# Designing a nanobody against the WSC domain of ARB_07870

The target is the WSC domain of the WSC domain-containing protein ARB_07870 from Arthroderma benhamiae.

Target sequence: DYTFDGCYTDTPESRALTSAAFVKENMTIAACSSLCKGYQFFGLEYGTECYCGDTRSNSSMQAPKSECNQPCGGDSSETCGAGYRIAIYKDD

Starting nanobody, numbered sequentially rather than by an antibody scheme: EVQLVESGGGLVQPGRSLTLSCAASGFTDIEYANGWYRQAPGKQRELVAAIGDDFSNGADSVKGRFTISRDNAKNSIYLQMNSLRPEDTALYYCAAYDFSERRRYWGQGTQVTVSS

The two are predicted to dock like this:
């Protein structure tokens, strides 16, 4: 199962998770988890973006959880990161 | 300049197959998510297939019938549509999403009409 790892800074020039990327207008945390099945990490950003990876880049710095407060495109009761903020989940 | 040009649409009978093609140009050193969308008259545009999405092949109504593929050597994206039904009648769009700009590029669309 995946657990919340933290909110991190993220930029196109230096992504935290680089193995795969997806966009869905109706993105949810569960959808990203499914898209990234088999990866150590998945991350939500900008409400609609999903990134997968087996390592988290050390160029991304931890940020307060409150900065990952953008509603998910597919479920406004959940949050899916924010602009330049990726909410990362880790496989236990 | 990013351009996407669809082709392969037409009038087909129910139960037949059709392959749509999308020629992509202007993409250099940019990470993209590729997909096919469709829009029937009076309905919202909906995703029907996305590259790399093994979790679902787009909308439930097309599950198991439509397959997206990409040929990087030809810079082309394809949609294989099998077992076509009248409700698949729509304008079909090829799309690319640029993760750096957070921008979706669209083609002009190609019409697919499924009728007896």
């Amino acid at each position: 199962d995946y657990t919340f790892d933290g909110c991190y800074t993220d930029t196109p020039e230096s992504r935290a998770l680089t193995s795969a990327a997806f966009v869905k207008e109706n993105m949810t945390i569960a959808a990203c988890s499914s898209l990234c099945k088999g990866y150590q990490f998945f991350g939500l950003e900008y409400g609609t973006e999903c990134y997968c990876g087996d390592t988290r880049s050390n160029s991304s710095m931890q940020a307060p959880k409150s900065e990952c407060n953008q509603p998910c495109g597919g479920d406004s009761s959940e949050t899916c990161g924010a602009g330049y903020r990726i909410a990362i989940y880790k496989d236990d | 300049e990013v351009q996407l040009v669809e082709s392969g649409g037409g009038l087909v009978q129910p139960g037949r197959s059709l392959t749509l093609s999308c020629a992509a140009s202007g993409f250099t050193d940019i990470e993209y998510a590729n997909g096919w969308y469709r829009q029937a008259p009076g309905k919202q545009r909906e995703l029907v297939a996305a590259i790399g999405d093994d979790f679902s092949n787009g909308a439930d109504s097309v599950k198991g019938r439509f397959t997206i593929s990409r040929d990087n050597a030809k810079n082309s994206i394809y949609l294989q549509m099998n077992s076509l039904r009248p409700e698949d009648t729509a304008l079909y769009y090829c799309a690319a999403y640029d993760f750096s700009e957070r921008r979706r590029y669209w083609g002009q669309g190609t019409q697919v009409t499924v009728s007896s």

Nothing here comes from experiment: both the structures and the effects on binding are computational predictions.

## Side chains of the CDR loops

What does Tyr32Leu/Ala33Gln/Arg102Tyr do to the starting design, the first parent?

Prediction: The variant is strongly disfavored by the calculation. In the parent, Arg102 of CDR3 forms salt bridges with target Glu45 and Glu49 and rests against target Tyr46. In CDR1, Tyr32 has no steady partner and Ala33 only grazes target Val23. The variant cannot be placed reliably, plausibly because tyrosine lacks arginine's positive charge, although the CDR1 substitutions may contribute.

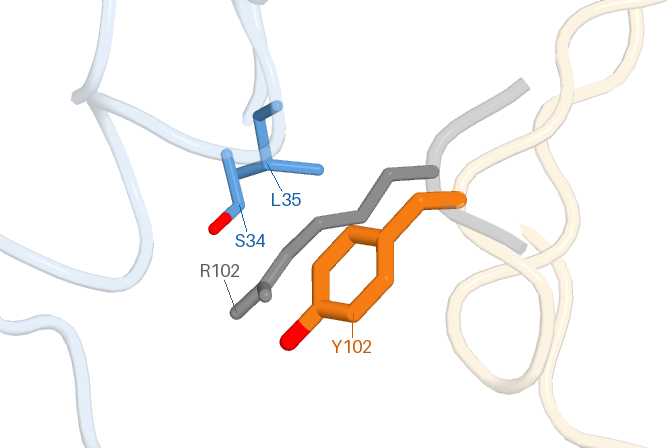
Arg102Tyr near target Ser34 and Leu35, with the parent overlaid on the new pose, the old side chain gray, the new orange and target residues blue. Dashes in these pictures mark polar contacts in a single prediction; some don't hold up in repeat predictions, and the text doesn't count them.

How does Gly52Leu/Ser100Leu/Arg102His compare with the same parent?

Prediction: The effect is strongly negative, and no dependable binding arrangement emerges. The parent's Gly52, in CDR2, brushes target Phe22, while Ser100, in CDR3, lies against target Pro12. Leucines add bulk at both sites, and histidine, shorter than arginine and mostly neutral, is probably a poor partner for the target's glutamates.

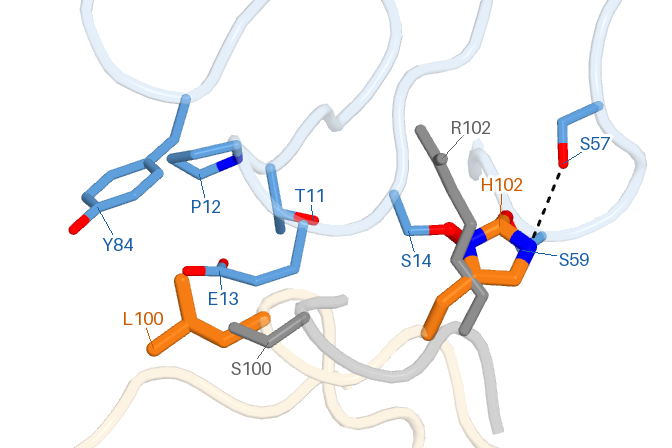
Arg102His and Ser100Leu, parent overlaid, with target Thr11 to Ser14 and Tyr84.

What happens with Ile30Ser/Ala33Tyr/Asn57Asp?

Prediction: The calculation strongly favors this variant, which becomes the parent. Where Ala33 hardly reached target Val23, Tyr33 packs against both target Phe22 and Val23. Asp57 in CDR2 comes just within reach of target Lys24 and Ala31, and position 30 still has no steady contact. A ring covering nonpolar surface is the likeliest explanation, though its share cannot be separated from the others.

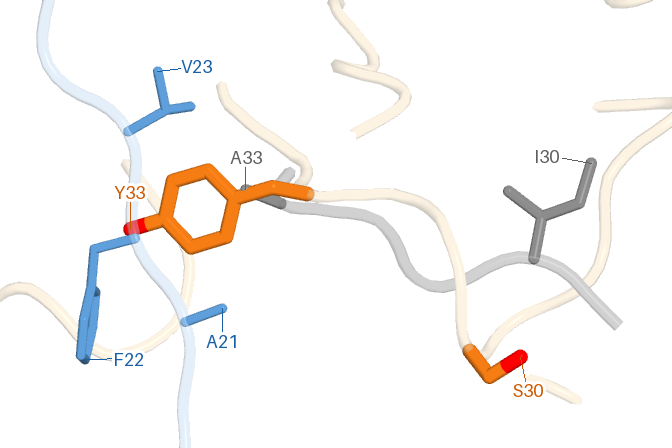
Ala33Tyr and Ile30Ser with target Ala21, Phe22 and Val23.

## CDR2 and the surface facing it

How does Asp53Gln/Ser56Thr/Ser100Asp fare?

Prediction: It is strongly disfavored. The parent's Asp53 pairs with target Lys24 and leans on target Leu35, whereas neutral Gln53 does neither. Thr56 loses a faint contact with target Ser34, and Asp100 stays on target Pro12. Binder Asp57 takes over the lysine and Phe55 gains target Phe22, but Phe99 leaves target Tyr51, so the cost may lie in this wider rearrangement.

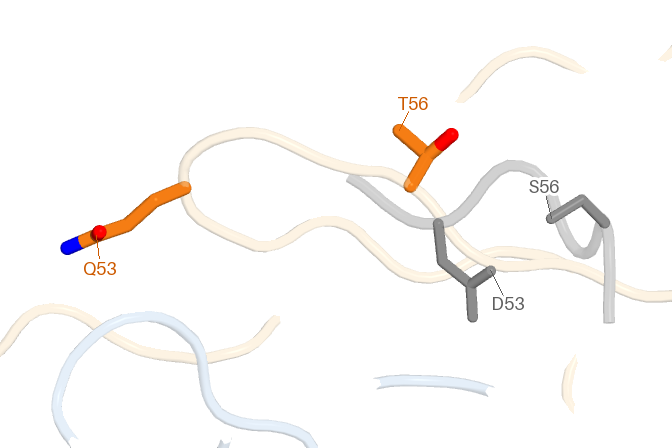
Asp53Gln and Ser56Thr, with the parent overlaid on the new pose.

What is the effect of Asp29Val/Phe55Gly/Glu101Thr?

Prediction: It is slightly positive, and all three substitutions carry forward. None of the old side chains has a steady target contact, and of the new residues only Gly55 grazes the target, at Phe22. Glycine's flexibility may let CDR2 resettle: Asp54 now meets target Ser19 and Ala20, and Asp57 replaces Asp53 as the partner of target Lys24. In exchange, Asp53 stops packing against target Leu35, and Tyr97 against target Glu49.

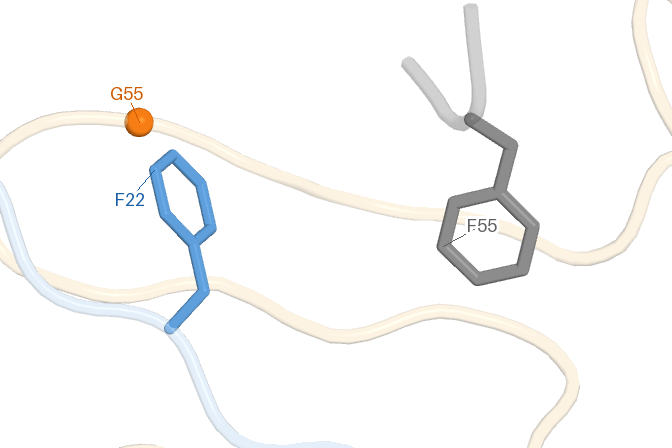
Phe55Gly beside target Phe22, parent overlaid.

Where does Tyr33Gln/Asp54Arg/Ser56Thr stand against this parent?

Prediction: The calculation disfavors it. Gln33 hydrogen-bonds to the backbone of target Val23 but gives up target Phe22, which position 56 still only brushes. Arg54 adds hydrogen bonds to the backbone of target Thr18 and Ser19, while Ser100 slips off target Pro12. The new polar contacts apparently do not repay the lost packing.

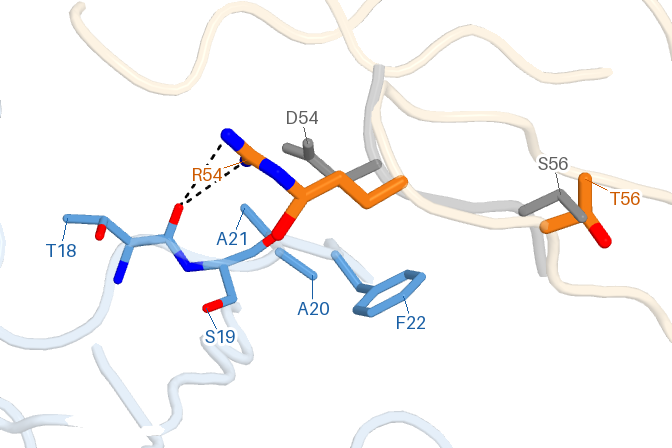
Asp54Arg and Ser56Thr along target Thr18 to Phe22.

## Position 33 and CDR3

What follows from Tyr33Trp/Asp54Arg/Arg102Asp?

Prediction: The effect is large and negative, with no trustworthy placement on the target. Tyr33 and Asp54 both supply packing in the parent, but the clearest suspect is the charge reversal at 102. In the parent's arrangement, aspartate would face target Glu45 and Glu49 with a like charge, and it could not donate arginine's hydrogen bond to the backbone of target Gly83.

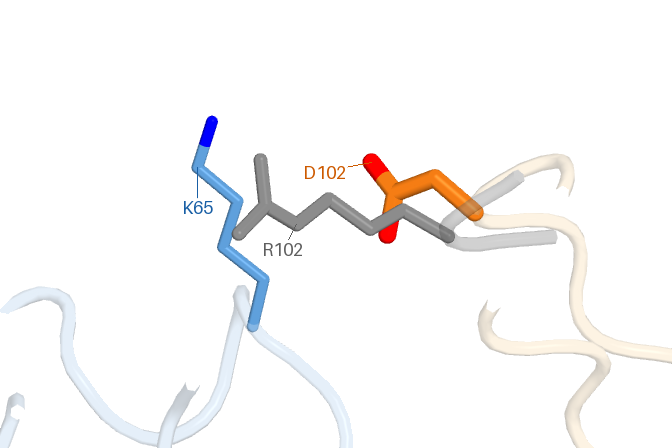
Arg102Asp with target Lys65, parent overlaid.

How is Tyr33Ile/Phe99Leu/Ser100Phe judged?

Prediction: It is strongly disfavored. The parent's Phe99 spans target Ala21, Phe22, Val23 and Glu49, and its backbone hydrogen-bonds to target Arg15. Leu99 meets only target Tyr51, and framework Tyr37 loses target Glu25. Ile33 adds target Ala21 and Phe100 adds target Glu13, but such gains seem unable to replace a centrally placed aromatic ring.

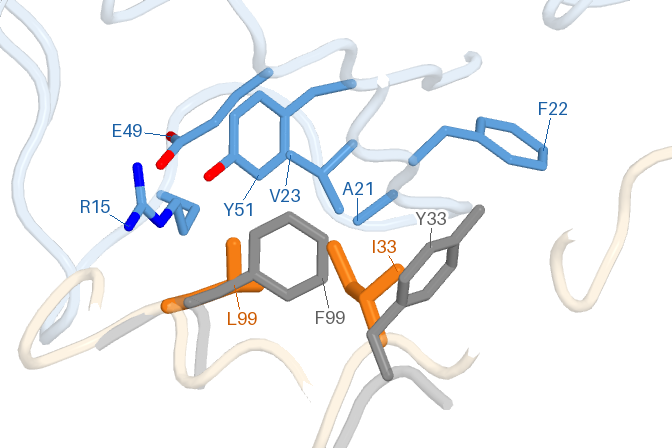
Phe99Leu and Tyr33Ile among target Arg15, Ala21 to Val23, Glu49 and Tyr51.

What does the calculation make of Tyr33Gln/Gly55Asn/Arg102Tyr?

Prediction: It strongly disfavors the variant and leaves its position uncertain. The substitutions remove the ring that covers target Phe22, the flexible glycine nearby, and the charge that pairs with target Glu45 and Glu49. Gln33 was compatible with a defined complex earlier, so suspicion falls more on the other two, especially the loss of Arg102.

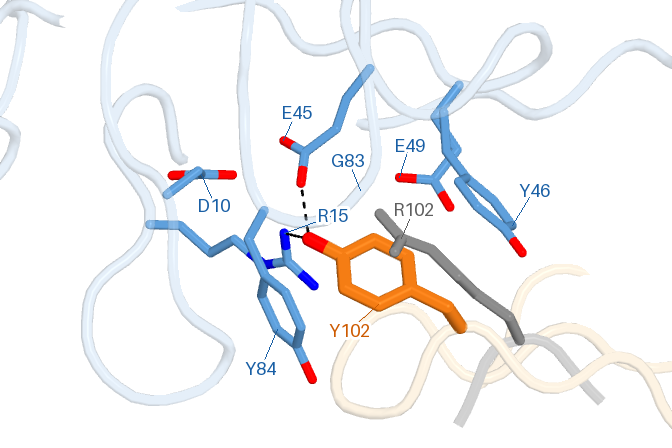
Arg102Tyr with target Arg15, Glu45, Tyr46, Glu49 and Gly83.

## Polar contacts of CDR2 and CDR3

What comes of Asp54Tyr/Gly55Val/Arg104Ile?

Prediction: The effect is strongly negative, and the modelled complex is unreliable. In the parent, Asp54 lies on target Ser19 and Ala20, and Arg104 of CDR3 forms a salt bridge with target Glu25. Isoleucine cannot keep that pairing, while tyrosine and valine may crowd or stiffen CDR2.

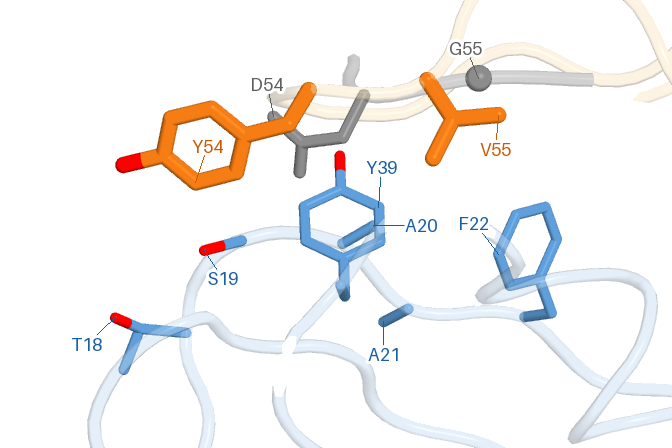
Asp54Tyr and Gly55Val with target Thr18 to Phe22 and Tyr39.

How does the design respond to Tyr33Asn/Asp57Tyr/Ser100Asp?

Prediction: This variant is heavily disfavored and has no well-defined docking. The parent's Asp57 pairs with target Lys24 and touches target Leu35, on a helix. Tyrosine removes that charge just as Asn33 removes the ring over target Phe22 and Val23. Either loss could matter, and the part played by Asp100 cannot be read here.

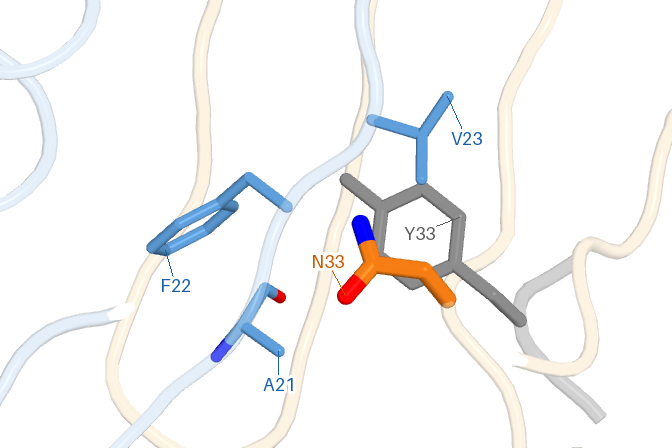
Tyr33Asn beside target Ala21, Phe22 and Val23.

What about Asp54Ile/Ser56Tyr/Tyr97Phe?

Prediction: The calculation strongly disfavors it. Tyr56 reaches much further than serine, packing against target Lys24, Ala31 and Ser34 and adding hydrogen bonds. However, Ile54 leaves target Ser19 and Ala20, and Phe97 keeps target Val23 but lacks the hydroxyl that bonded to target Glu49. Binder Ser100 and Arg102 also lose target Pro12 and Gly83, respectively, suggesting that contacts gained near the helix do not offset a disturbed CDR3.

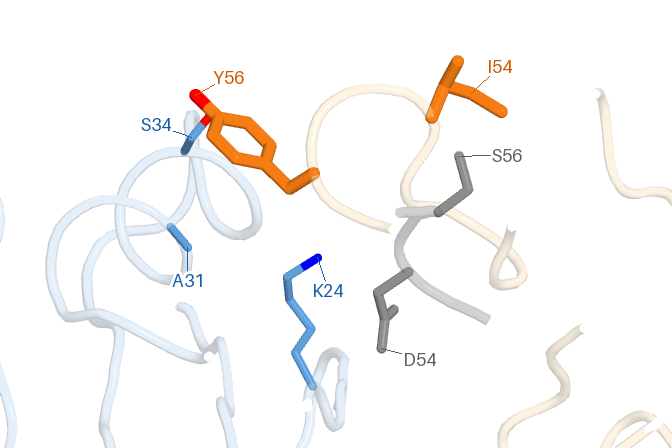
Ser56Tyr and Asp54Ile with target Lys24, Ala31 and Ser34, parent overlaid.

Which way does Tyr33Leu/Asp54Arg/Ser100Asp move the design?

Prediction: The effect is strongly negative. Leu33 holds target Phe22 but not Val23, and binder Tyr37 parts from target Glu25. Arg54 again bonds to the backbone of target Thr18 and Ser19, and Asp100 remains on target Pro12. As with glutamine, covering only part of tyrosine's footprint appears insufficient, though both variants also carry Arg54.

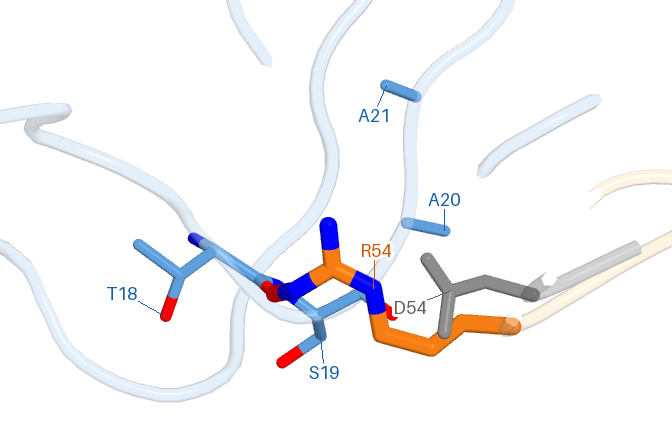
Asp54Arg along target Thr18 to Ala21.

How does Asp54Thr/Ser56Val/Asp57Phe compare with the parent?

Prediction: It is strongly disfavored, and no convincing complex results. All three substitutions fall in CDR2, so changes to this loop alone can unsettle the modelled interface. Phenylalanine cannot replace the salt bridge from Asp57 to target Lys24, and the branched Thr54 and Val56 may restrict the loop where it passes target Ser19, Ala20 and Phe22.

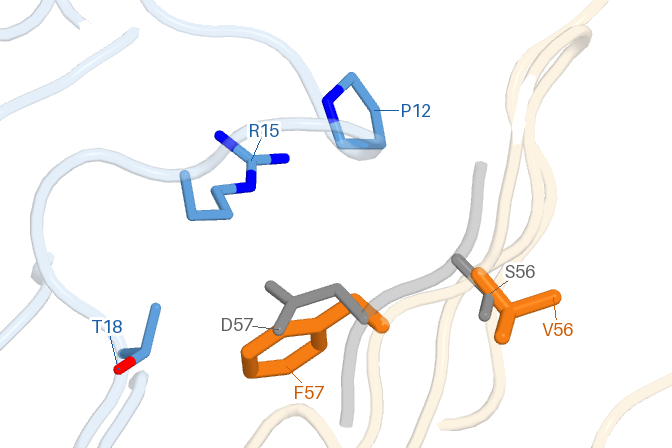
Asp57Phe and Ser56Val with target Pro12, Arg15 and Thr18, parent overlaid.

## Around target Phe22 and Val23

What does Tyr32Leu/Tyr33Leu/Ser100Asp do?

Prediction: Its effect is strongly negative. Leu33 has no steady contact where tyrosine covered target Phe22 and Val23, and Leu32 merely skims target Ala21. Asp100 keeps target Pro12 and binder Asn34 picks up target Val23, but Tyr37 and Asp54 lose target Glu25 and Ser19, respectively. Hydrophobicity alone seems inadequate at position 33, where size and shape probably count too.

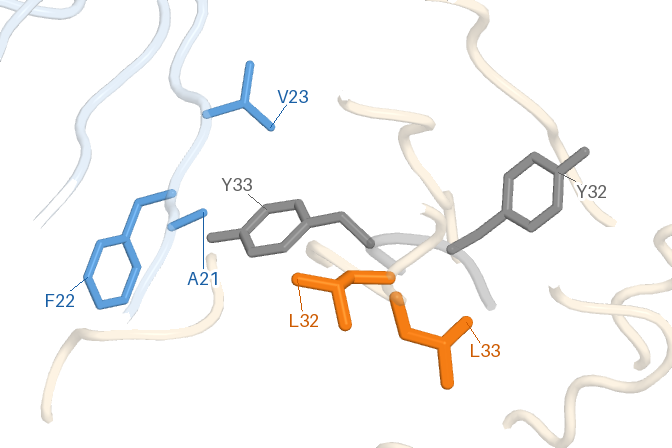
Tyr33Leu and Tyr32Leu with target Ala21, Phe22 and Val23.

How does Asp54Gly/Ser56Ile/Ser100Asp fare?

Prediction: The variant is favored by the calculation and becomes the parent. Gly54 retains only a light touch on target Ser19 and Ala20, Ile56 grazes target Phe22 as serine did, and Asp100 keeps target Pro12. Binder Tyr37 even loses its hydrogen bond and packing with target Glu25, so the contacts do not explain the gain. The result does suggest that neither Asp100 nor that lost bond is enough to account for the earlier setbacks.

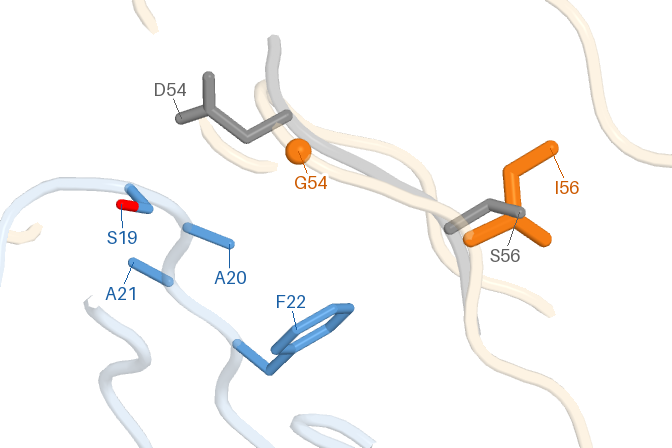
Asp54Gly and Ser56Ile along target Ser19 to Phe22.

What happens when this parent receives Tyr33Asn/Asp53Gln/Asp57Tyr?

Prediction: The calculation strongly disfavors the change. Tyr57 spreads over target Phe22, Val23, Lys24 and Leu35 and bonds to the valine's backbone. Gln53 firms up faint contacts with target Ala20 and Ala21, and Tyr37 regains target Glu25. Yet the salt bridge to target Lys24 is gone and Asn33 misses target Phe22. Those specific interactions seem to outweigh the broader contact.

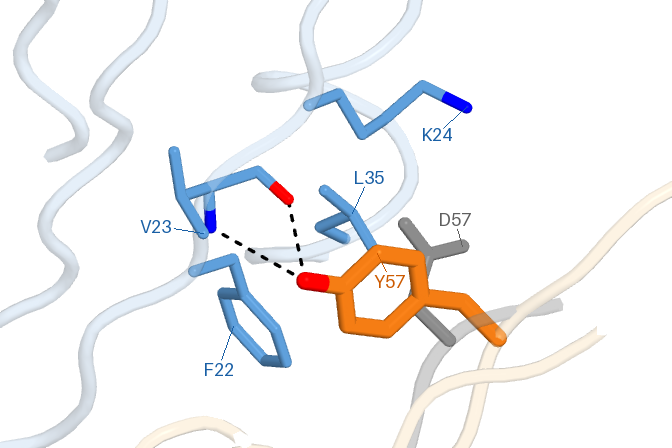
Asp57Tyr with target Phe22, Val23, Lys24 and Leu35.

What is the effect of Tyr33Val/Arg102Asp/Arg104Met?

Prediction: It is strongly negative, and the binder finds no reliable position. Arg104 only brushes target Val23 and Glu25 in this parent. The likelier causes are therefore the smaller side chain at 33 and the reversed charge at 102, which would repel target Glu45 and Glu49.

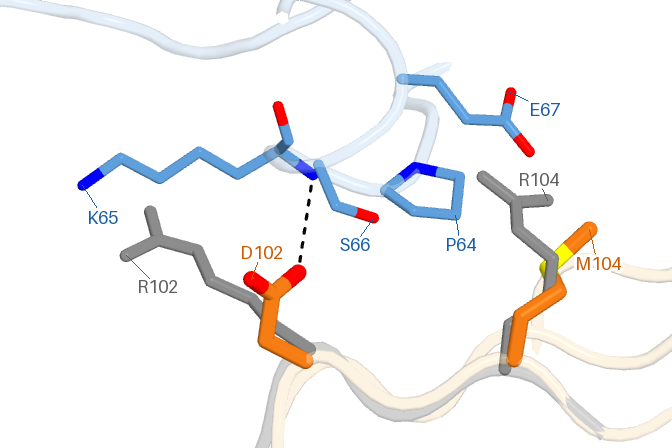
Arg102Asp and Arg104Met with target Pro64 to Glu67, parent overlaid.

## The whole interface

The best design combines Ile30Ser/Ala33Tyr/Asn57Asp, Asp29Val/Phe55Gly/Glu101Thr and Asp54Gly/Ser56Ile/Ser100Asp. The calculation strongly favors it over the start and models its interface with confidence.

Final sequence: EVQLVESGGGLVQPGRSLTLSCAASGFTVSEYYNGWYRQAPGKQRELVAAIGDGGIDGADSVKGRFTISRDNAKNSIYLQMNSLRPEDTALYYCAAYDFDTRRRYWGQGTQVTVSS

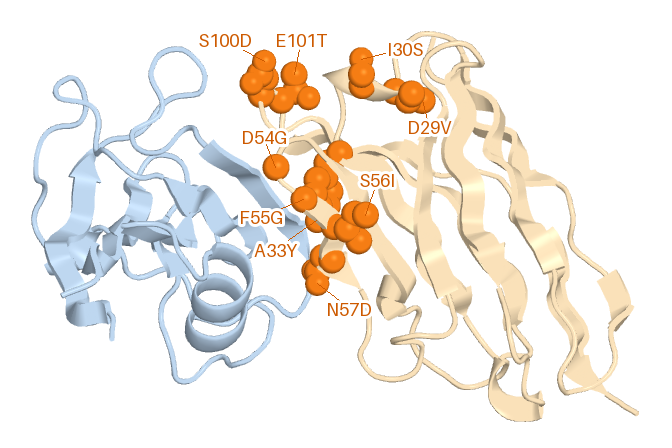
The final complex, with the target pale blue, the binder pale orange and side chains that differ from the start as orange spheres.

Because substitutions always come in groups, the preferences of single positions are inferences. The predictions favor aromatic side chains over the target strand from Ala21 to Val23. Binder Tyr33 covers target Phe22 and Val23, Phe99 extends from this strand to target Glu49 and Tyr51, and Tyr97 joins packing on target Val23 with a hydrogen bond to target Glu49.

Beside this core, they favor complementary charges: a long, positive Arg102 for target Glu45 and Glu49, despite the nearby target Arg15, and an acidic Asp57 for target Lys24. Glycines are accommodated at binder positions 54 and 55, and either serine or aspartate at 100 can rest on target Pro12.

The predictions argue most clearly against replacing Arg102, since every variant without it lacks a reliable placement. They also discourage exchanging Tyr33, shrinking Phe99, removing the hydroxyl of Tyr97 or putting an aromatic ring at 57, even when the variant gains contacts elsewhere.